# Fitting a nanobody to a DUF1330 protein

A methionine on one helix of our target, a DUF1330 domain-containing protein from Mycobacteriaceae, sits surrounded by aromatic side chains from the starting nanobody. Beside it lie largely hydrophobic strands and a loop offering polar partners. All structures and binding outcomes here come from computation, and none has been measured in the lab.

Target sequence: MTTLEPATLERFVAADPDGPVVMLNLLRFVPGGADKYMQYIQQFNSTGVGERYGVTIVYAGVGDPPVVTTGGPDWDMVVVVSYPSRKHFVQMINDPDYRRFENLRTEALAATILQPTRPMQ

Starting nanobody: DVQLVESGGGLVQAGGSLRLSCAASGFTFSRSFMYWGRQAPGKGREWVSFISDNGKLKAYASSVKGRFTISRDNAKNTLYLQMNNLKPEDTALYYCAKGPTFTFNPDSFSWGQGTQVTVSS

Backbone model:
């Protein structure tokens, strides 16, 4: 998601203020978008933003055609990312270093879902 | 033990071509994301290209897109980089890499020893 409304972020944090969050990233690239998405990932490395906020990639995979669908795009990539809390995610997206490269993600994607989940125990 | 052995470097005139190879062993190559990187004198290591395990997804740094082609042969456990229309600024030590499970930290990548590419004007 390229632009997050403040009210949406407030509801997101309020739904589970202290617990960890696992974000499902469903990614469909524009033509040439894989290049931009890899540049986006490299910026986390070069700036240290990922380590700063405890960002952990739990899973990454290349999409095959879906077995069952009721519409929507085929996904090129699925990335599952863990954060220590929803506040850490909000702090990351407001970090000046992140904001300088966030457009690489926005420009890479023809479609996306960024779905928060709470880990089951 | 992960082993990555690069070859195919050399001296070439500007406008020329080289094909780099990377022989891999000590891990399941067919299930690994693979990378090419390079390091010019006095500079840090720079990402060049990425290829997914089955080759379906490929990505390139903007400086090489349209000139370099990454490929792999999973039956031979070999990664390739075809470099066309070489320029003096492509002069670098070229490394192949096996990253850990999709991470933001390049220090956690397994890198080969590198093969020198020198492009003369």
């Amino acid at each position: 998601m390229t632009t997050l409304e403040p009210a949406t972020l407030e509801r997101f944090v309020a739904a589970d203020p202290d617990g960890p969050v696992v974000m499902l990233n469903l990614l469909r690239f524009v033509p040439g978008g894989a290049d931009k998405y890899m540049q986006y990932i490299q910026q986390f490395n070069s700036t240290g933003v990922g380590e700063r906020y405890g960002v952990t990639i739990v899973y990454a995979g290349v999409g095959d055609p879906p077995v069952v669908t009721t519409g929507g795009p085929d996904w090129d990539m699925v990335v599952v990312v863990s954060y220590p809390s929803r506040k850490h995610f909000v702090q990351m997206i407001n970090d000046p270093d992140y904001r300088r490269f966030e457009n690489l993600r926005t420009e890479a994607l023809a479609a996306t879902i960024l779905q928060p989940t709470r880990p089951m125990q | 033990d992960v082993q990555l052995v690069e070859s195919g470097g050399g001296l070439v005139q500007a406008g020329g071509s080289l094909r780099l190879s990377c022989a891999a062993s000590g891990f399941t190559f067919s299930r690994s994301f693979m990378y090419w990187g390079r390091q010019a004198p006095g500079k840090g290591r720079e990402w060049v290209s990425f290829i997914s395990d089955n080759g379906k997804l490929k990505a390139y740094a903007s400086s090489v897109k349209g000139r370099f082609t990454i490929s792999r042969d999973n039956a031979k456990n070999t990664l390739y980089l075809q470099m066309n229309n070489l320029k003096p600024e492509d002069t670098a030590l070229y490394y192949c890499a096996k990253g850990p499970t999709f991470t933001f930290n390049p220090d956690s990548f397994s890198w080969g020893q590198g093969t020198q590419v020198t492009v003369s004007s």

Residues are numbered sequentially along each chain, without an antibody numbering scheme, which makes that methionine Met38. Every substitution is in the binder, and each design is built from and compared with the working design, the best one so far.

## 1. Ala59→Leu and Phe102→Arg

Binder Ala59 in CDR2 rests against target Ala34 and Met38, while Phe102 in CDR3 covers target Met38, Ile41, Ile57, Ala60 and Met77. How do leucine and arginine fare there?

Prediction: The pair is expected to hurt badly, and no reliable binding pose emerges. A charge on this hydrophobic patch could be responsible, as could crowding at position 59.

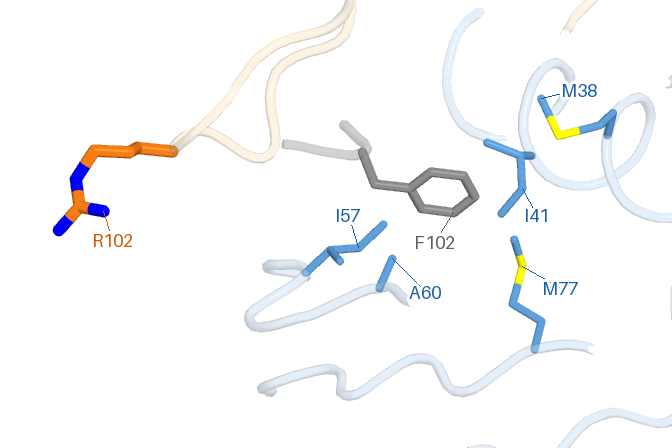
Phe102→Arg overlaid on the earlier pose, with the old side chain gray, the new one orange, and target Met38, Ile41, Ile57, Ala60 and Met77 blue. These views use one predicted model apiece and draw its polar contacts as dashes; the text goes by what most predictions agree on, which may be fewer bonds.

## 2. Phe104→Leu and Asp107→Lys

In CDR3, Phe104 touches target Ile41, Phe44, Gly50, Val55 and Ile57, and binder Asp107 has no stable partner. What comes of shrinking one and reversing the other's charge?

Prediction: The change is predicted to be neutral, so the starting nanobody stays. Leu104 keeps target Ile41 and Ile57, and its backbone hydrogen-bonds to target Asn45. Binder Ser52 picks up target Val62, while the lysine stays free. The gains may offset the losses.

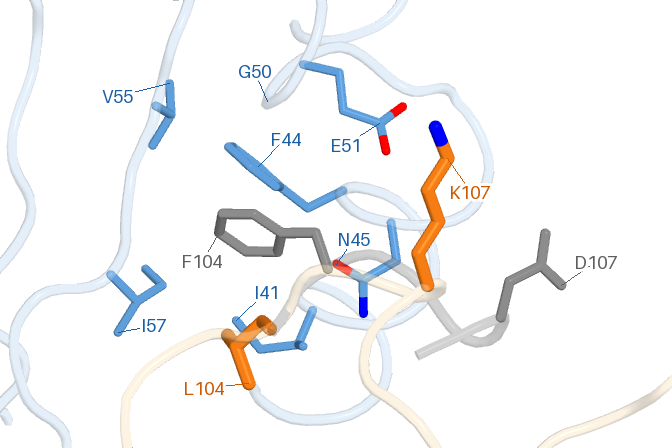
Phe104→Leu and Asp107→Lys, shown with target residues including Ile41, Phe44, Asn45 and Ile57.

## 3. Tyr35→Phe and Phe104→Gly

Tyr35 in CDR1 leans on target Met38. What if it loses its hydroxyl while binder Phe104 gives up its whole side chain?

Prediction: Predicted affinity holds about level, and neither substitution is kept. Phe35 only grazes target Met38, and Gly104 just reaches target Asn45. The ring at 104 seems dispensable in this setting, perhaps because binder Phe102 already covers the hydrophobic patch.

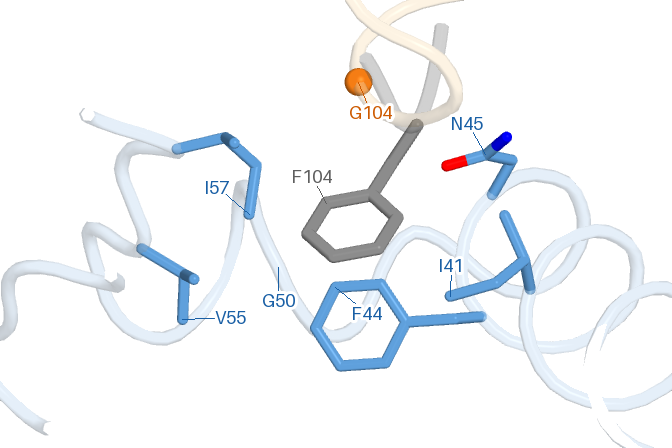
Phe104→Gly with target Ile41, Phe44, Asn45, Gly50, Val55 and Ile57.

## 4. Lys56→Arg and Phe102→Ser

Lys56 in CDR2 touches target Val62 and hydrogen-bonds to the backbone of target Gly63. What happens with arginine there, and serine in place of the patch-covering Phe102?

Prediction: Predicted affinity rises, and this becomes the working design. Arg56 keeps the hydrogen bond, and binder Ser52 gains target Val62. Ser102 merely brushes target Ile57 and Val58, but binder Phe104 leaves target Phe44 and Val55 for Ala60 and Met77. One ring appears to take over ground vacated by the other, though neither substitution can be credited alone.

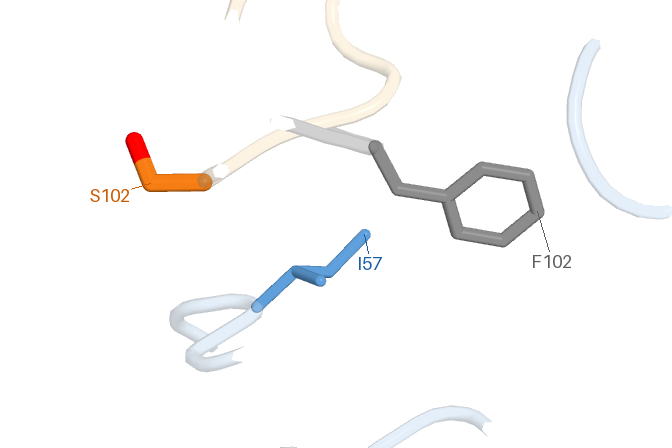
Phe102→Ser beside target Ile57, with the old binder overlaid on the new pose.

## 5. Tyr35→Leu, Leu57→Asp and Asn105→Leu

Leu57 in CDR2 lies against target Phe29, Ala34 and Val62. Binder Tyr35 and Asn105 only skim target Met38 and Asn45, respectively. What does replacing all three do?

Prediction: The set is predicted to be strongly deleterious and is dropped. The nanobody no longer settles into a convincing pose. Aspartate is a plausible culprit, since it would face hydrophobic side chains near the like charge of target Asp76.

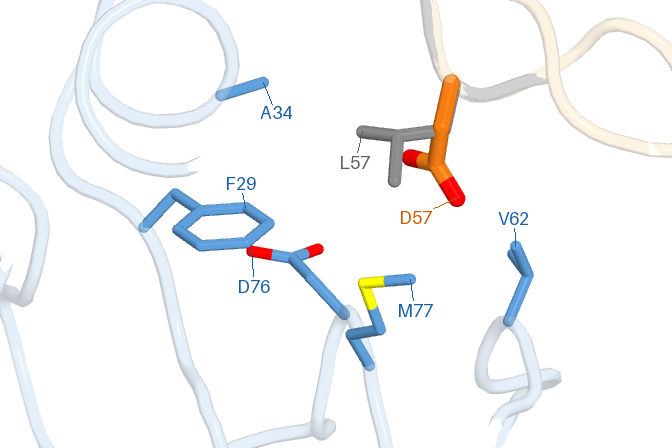
Leu57→Asp overlaid on the earlier pose, with target Phe29, Ala34, Val62, Asp76 and Met77.

## 6. Ser102→Tyr and Thr103→Ser

Binder Ser102 and Thr103 both graze target Ile57, and the serine also skims target Val58. How does CDR3 respond to a ring at 102 and a smaller neighbor?

Prediction: The pair is expected to help, and both are carried forward. Tyr102 lies along target Val58, Tyr59 and Ala60, while Ser103 makes no lasting contact. Binder Asn105 closes on target Asn45, and framework Trp47 loses target Gln39. The gain probably reflects a broad ring covering a strand that serine could hardly reach.

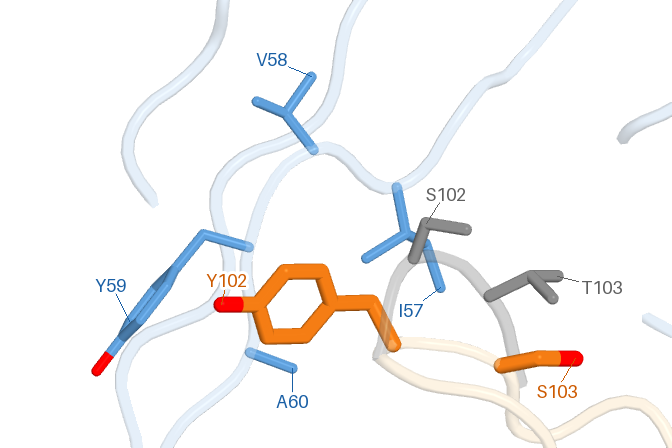
Ser102→Tyr and Thr103→Ser beside target Ile57, Val58, Tyr59 and Ala60.

## 7. Phe33→Asp, Asp53→Ser and Phe104→Leu

Phe33 in CDR1 touches target Val62, and Asp53 in CDR2 has no regular partner. Binder Phe104 now covers target Ile41, Ile57, Ala60 and Met77, with a backbone hydrogen bond to Asn45. What if all three change?

Prediction: Predicted affinity falls, so the working design stands. Leu104 loses steady contact, Asp33 and Ser53 only brush target Val62, and binder Tyr102 loses target Val58. Binder Tyr35 gains target Met38, and binder Asn54 hydrogen-bonds to target Gly63 and Asp64, but these apparently cannot repay the lost aromatic packing.

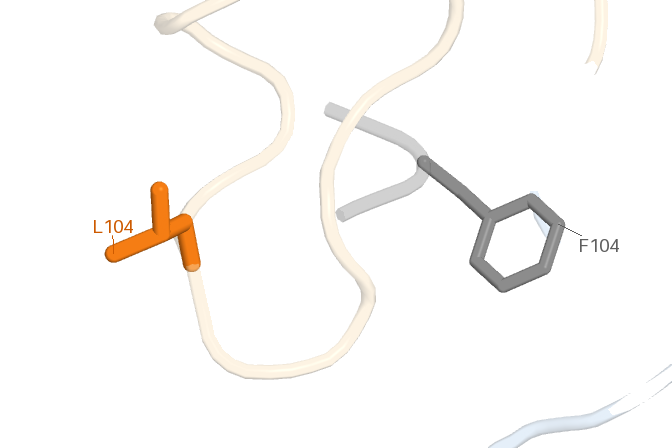
Phe104→Leu with the old binder overlaid on the new pose and no target residue near enough to draw.

## 8. Asp53→Ser and Pro100→Ala

Neither Asp53 in CDR2 nor Pro100 in CDR3 holds on to the target. Does changing them matter?

Prediction: The pair is predicted to be beneficial and joins the working design. Ser53 hardly reaches target Val62 and Ala100 remains unengaged, but other residues adjust. Binder Phe33 gains target Met77, and binder Asn54 meets target Val62 and hydrogen-bonds to the Gly63 backbone. Binder Pro106 loses target Asn45. Removing a charge near target Asp64, or a rigid proline, may let the loops seat better.

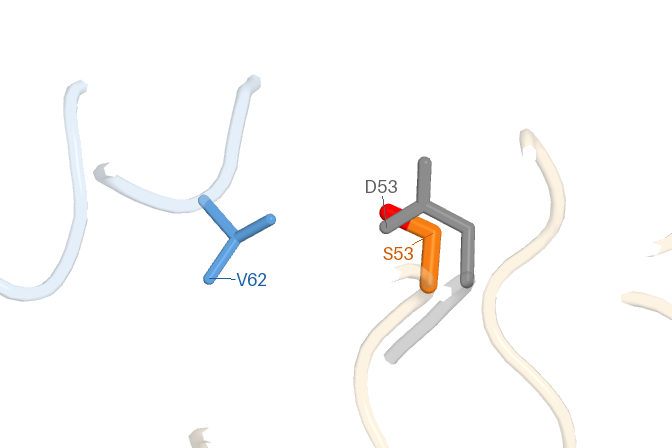
Asp53→Ser next to target Val62.

## 9. Lys58→Gly and Asn105→Gln

Lys58 in CDR2 lightly touches target Ala34 and Asp35, as binder Asn105 now does target Asn45. What follows from stripping one side chain and lengthening the other?

Prediction: Predicted affinity falls sharply, and both are discarded. Gly58 keeps the same faint contacts, Gln105 packs against and hydrogen-bonds to target Asn45, and binder Tyr102 loses target Ile57. These contacts do not explain so large a drop, though glycine may loosen CDR2.

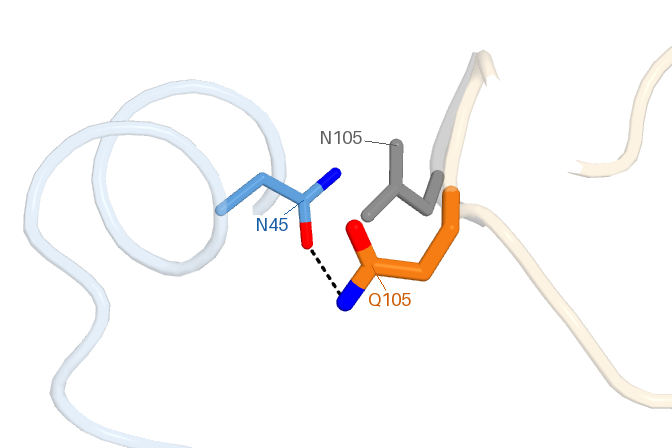
Asn105→Gln next to target Asn45.

## 10. Ser32→Ala, Leu57→Ile and Thr101→Lys

Binder Leu57 now rests only on target Phe29, while Ser32 in CDR1 and Thr101 in CDR3 have no stable contacts. What do alanine, lysine and a differently branched residue 57 bring?

Prediction: Together they are expected to help, and all three are kept. Binder Ile57 reaches target Phe29, Val62, Asp76 and Met77, while Ala32 and Lys101 stay unengaged. A better shape match at 57 is the likeliest reason, although indirect effects from the other two remain possible.

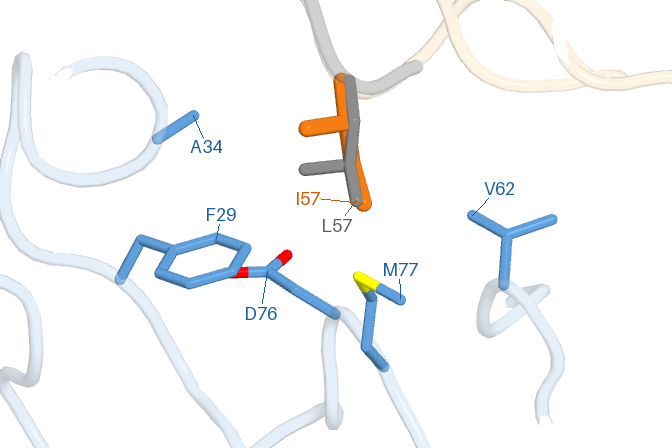
Leu57→Ile among target Phe29, Ala34, Val62, Asp76 and Met77.

## 11. Phe104→Leu and Asn105→Asp

Binder Phe104 spans target Ile41, Ile57, Ala60 and Met77, and binder Asn105 sits against target Asn45. How do leucine and aspartate compare?

Prediction: This pair is predicted to be highly deleterious and is set aside. Leu104 retains target Ile41, Ile57 and the backbone bond to Asn45, but misses Ala60 and Met77. Asp105 scarcely meets target Asn45. Binder Tyr102 also loses target Ala60, while binder Phe33 gains target Gly61. Leucine was tolerated in design 2, but with Phe102 gone it may leave the patch underfilled. The new charge could also contribute.

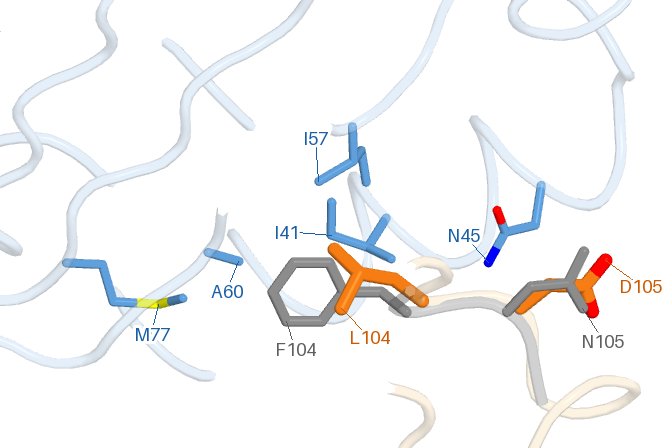
Phe104→Leu and Asn105→Asp with target Ile41, Asn45, Ile57, Ala60 and Met77.

## 12. Phe50→Tyr, Ala59→Tyr and Phe104→Tyr

Phe50 and Ala59 in CDR2 both touch target Met38, the alanine also meets target Ala34, and binder Phe104 occupies the hydrophobic patch. What does tyrosine do at all three?

Prediction: Predicted affinity falls steeply, leaving the working design unchanged. No dependable pose is found. The hydroxyls may be buried without partners, or a ring may not fit at 59, where leucine also accompanied a lost pose.

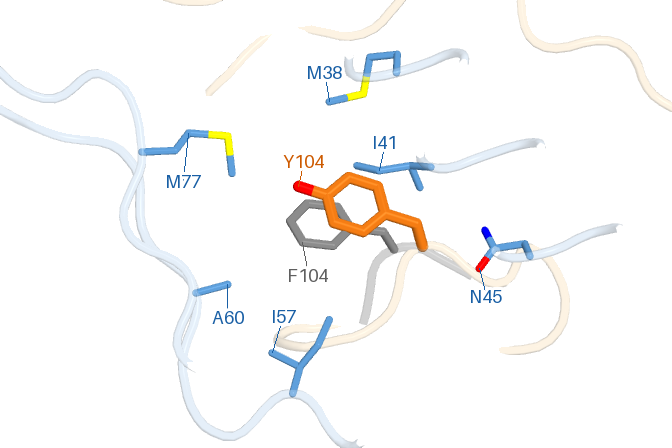
Phe104→Tyr overlaid on the earlier pose, with target residues including Met38, Ile41, Ile57, Ala60 and Met77.

## 13. Phe50→Ile and Tyr102→Glu

Binder Phe50 contacts target Met38, and binder Tyr102 follows the target strand from Ile57 to Ala60. What if both rings go?

Prediction: The change is expected to hurt greatly and is not adopted. Ile50 still meets target Met38, but Glu102 only grazes target Ile57. Binder Asn54 and Ile57 lose target Val62, and binder Asn105 loses target Asn45, though framework Trp47 gains a hydrogen bond to target Gln42. Glutamate probably prefers water to the strand that tyrosine covered.

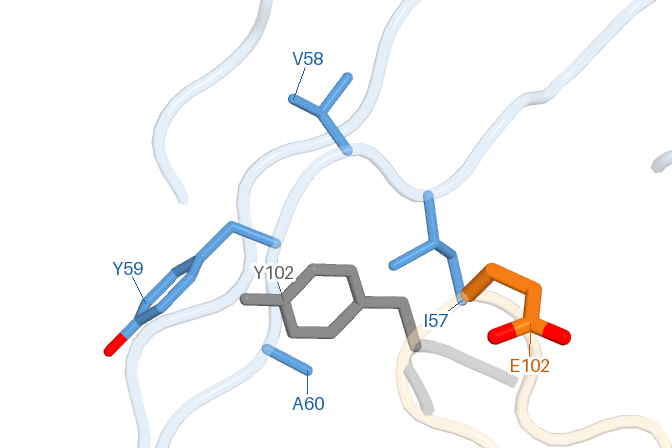
Tyr102→Glu beside target Ile57, Val58, Tyr59 and Ala60.

## 14. Ile57→Leu, Phe104→Leu and Asn105→Asp

Binder Ile57 touches target Phe29, Val62, Asp76 and Met77. What if it reverts to leucine alongside the CDR3 substitutions of design 11?

Prediction: Predicted affinity falls far below that of the working design, which stays. The contact changes of design 11 recur, and Leu57 trades target Val62 and Asp76 for Ala34. The CDR3 pair was enough for a large drop, so the reversion's own cost is unclear.

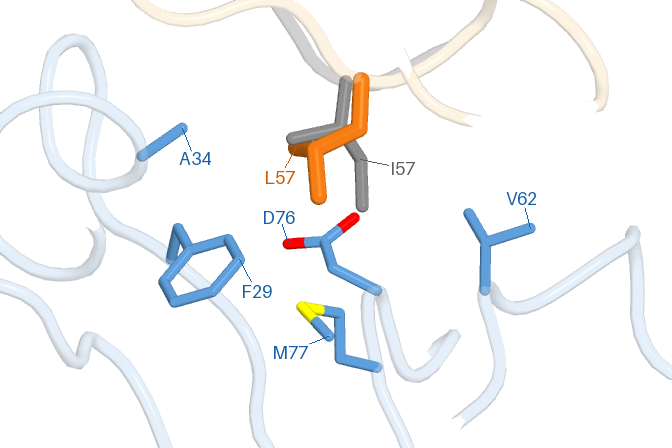
Ile57→Leu among target Phe29, Ala34, Val62, Asp76 and Met77.

## 15. Ser52→Leu and Arg56→Leu

In CDR2, Ser52 touches target Val62 and Arg56 hydrogen-bonds to the backbone of target Gly63. How does this edge take to leucines?

Prediction: They are predicted to be severely deleterious and are left behind. Leu52 adds target Met77 and binder Tyr35 gains target Met38, but Leu56 disengages. Binder Asn54 loses its bonds to target Gly63 and Asp64, and binder Ile57 loses target Val62. Extra hydrophobic contact seems a poor exchange for this polar network.

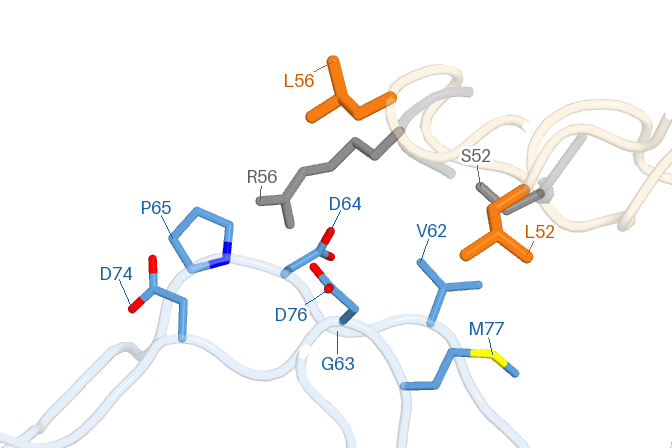
Ser52→Leu and Arg56→Leu with target residues including Val62, Gly63, Asp64 and Met77.

## 16. Phe33→Trp and Arg56→Tyr

Binder Phe33 lies against target Val62 and Met77, while binder Arg56 bonds to target Gly63. What do bulky aromatics do here?

Prediction: They are expected to hurt substantially, and neither is retained. Without a trustworthy pose the cause is uncertain. Tryptophan may be too large, and tyrosine may not reproduce arginine's hydrogen bond.

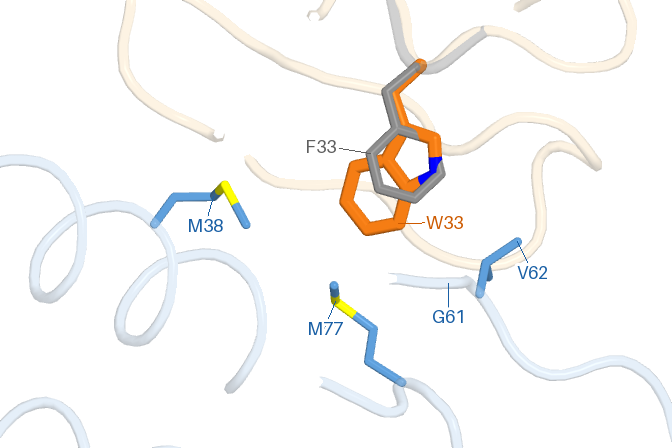
Phe33→Trp overlaid on the earlier pose, with target Met38, Gly61, Val62 and Met77.

## 17. Asn54→His and Ile57→Phe

Binder Asn54 touches target Val62 and hydrogen-bonds to Gly63 and Asp64. Binder Ile57 nestles among target Phe29, Val62, Asp76 and Met77. What if each becomes a ring?

Prediction: Predicted affinity falls a long way, so neither is kept. His54 retains target Val62 but loses the hydrogen bonds, and Phe57 loses target Phe29 and Met77. Both sites seem to depend on shape more than bulk.

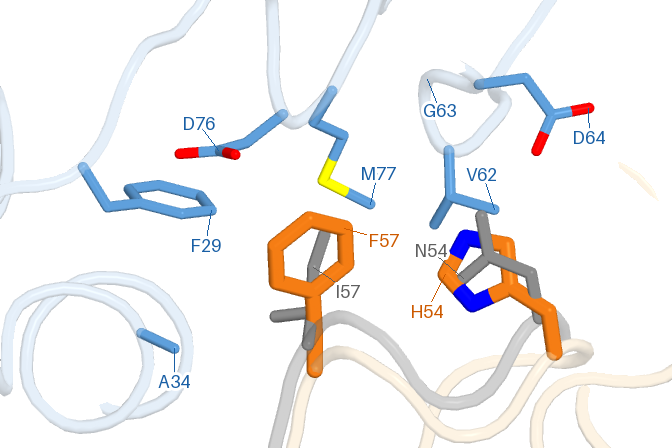
Asn54→His and Ile57→Phe with target residues including Phe29, Val62, Gly63, Asp64, Asp76 and Met77.

## 18. Arg56→Gly and Asn105→Thr

Binder Arg56 bonds to the backbone of target Gly63, and binder Asn105 rests on target Asn45. What is the effect of shortening both?

Prediction: The pair is predicted to be strongly deleterious and is dropped. Gly56 has no lasting contact, and Thr105 only skims target Asn45. Binder Phe33 loses target Val62, and binder Asn54 loses its bonds to target Gly63 and Asp64. Those bonds also vanished in design 15, suggesting that Arg56 helps hold CDR2 against the target loop.

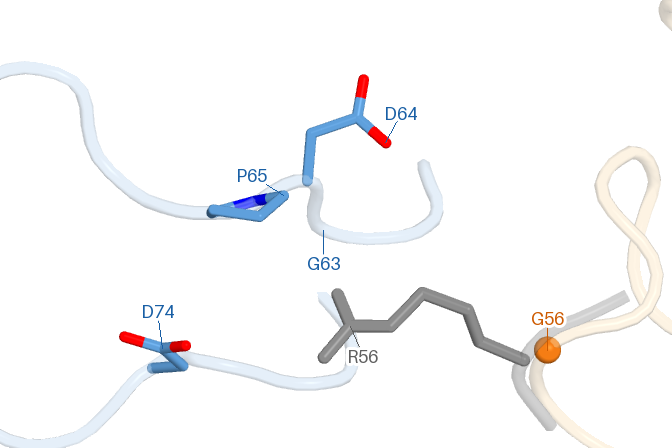
Arg56→Gly near target Gly63, Asp64, Pro65 and Asp74.

## What this target wants from a binder

Design 10 is the best overall, with a confidently modelled interface and predicted affinity far above the start. It carries Ser32→Ala, Asp53→Ser, Lys56→Arg, Leu57→Ile, Pro100→Ala, Thr101→Lys, Phe102→Tyr (by way of serine) and Thr103→Ser.

Final nanobody: DVQLVESGGGLVQAGGSLRLSCAASGFTFSRAFMYWGRQAPGKGREWVSFISSNGRIKAYASSVKGRFTISRDNAKNTLYLQMNNLKPEDTALYYCAKGAKYSFNPDSFSWGQGTQVTVSS

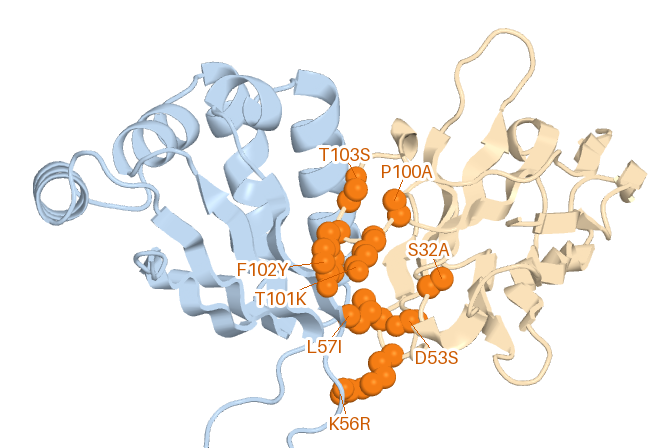
The final complex, with the target pale blue, the binder pale orange and side chains that differ from the start as orange spheres.

The predictions favor CDR3 rings with distinct jobs. Binder Phe104 fills the hydrophobic patch of target Ile41, Ile57, Ala60 and Met77, while binder Tyr102 covers the adjoining strand. Beside them, binder Asn105 rests on target Asn45.

Around target Val62, they favor phenylalanine at binder position 33, a small serine at 52 and a branched isoleucine at 57. The target loop at Gly63 and Asp64 calls for hydrogen-bond donors, supplied by binder Asn54 and Arg56. Target Met38 stays enclosed by binder Trp47, Phe50 and the small Ala59. Nearby, target Asp35 forms a salt bridge with framework Lys65 and a hydrogen bond with the backbone of framework Tyr60.

Because substitutions came in groups, lessons about single positions are inferences. With that caution, the predictions disfavor charges at binder positions 33, 57 and 102, extra bulk at 33, 52, 57 and 59, glycine at 56 or 58, and losing the donors at 54 and 56. They also disfavor shrinking Phe104 once it has taken over the hydrophobic patch.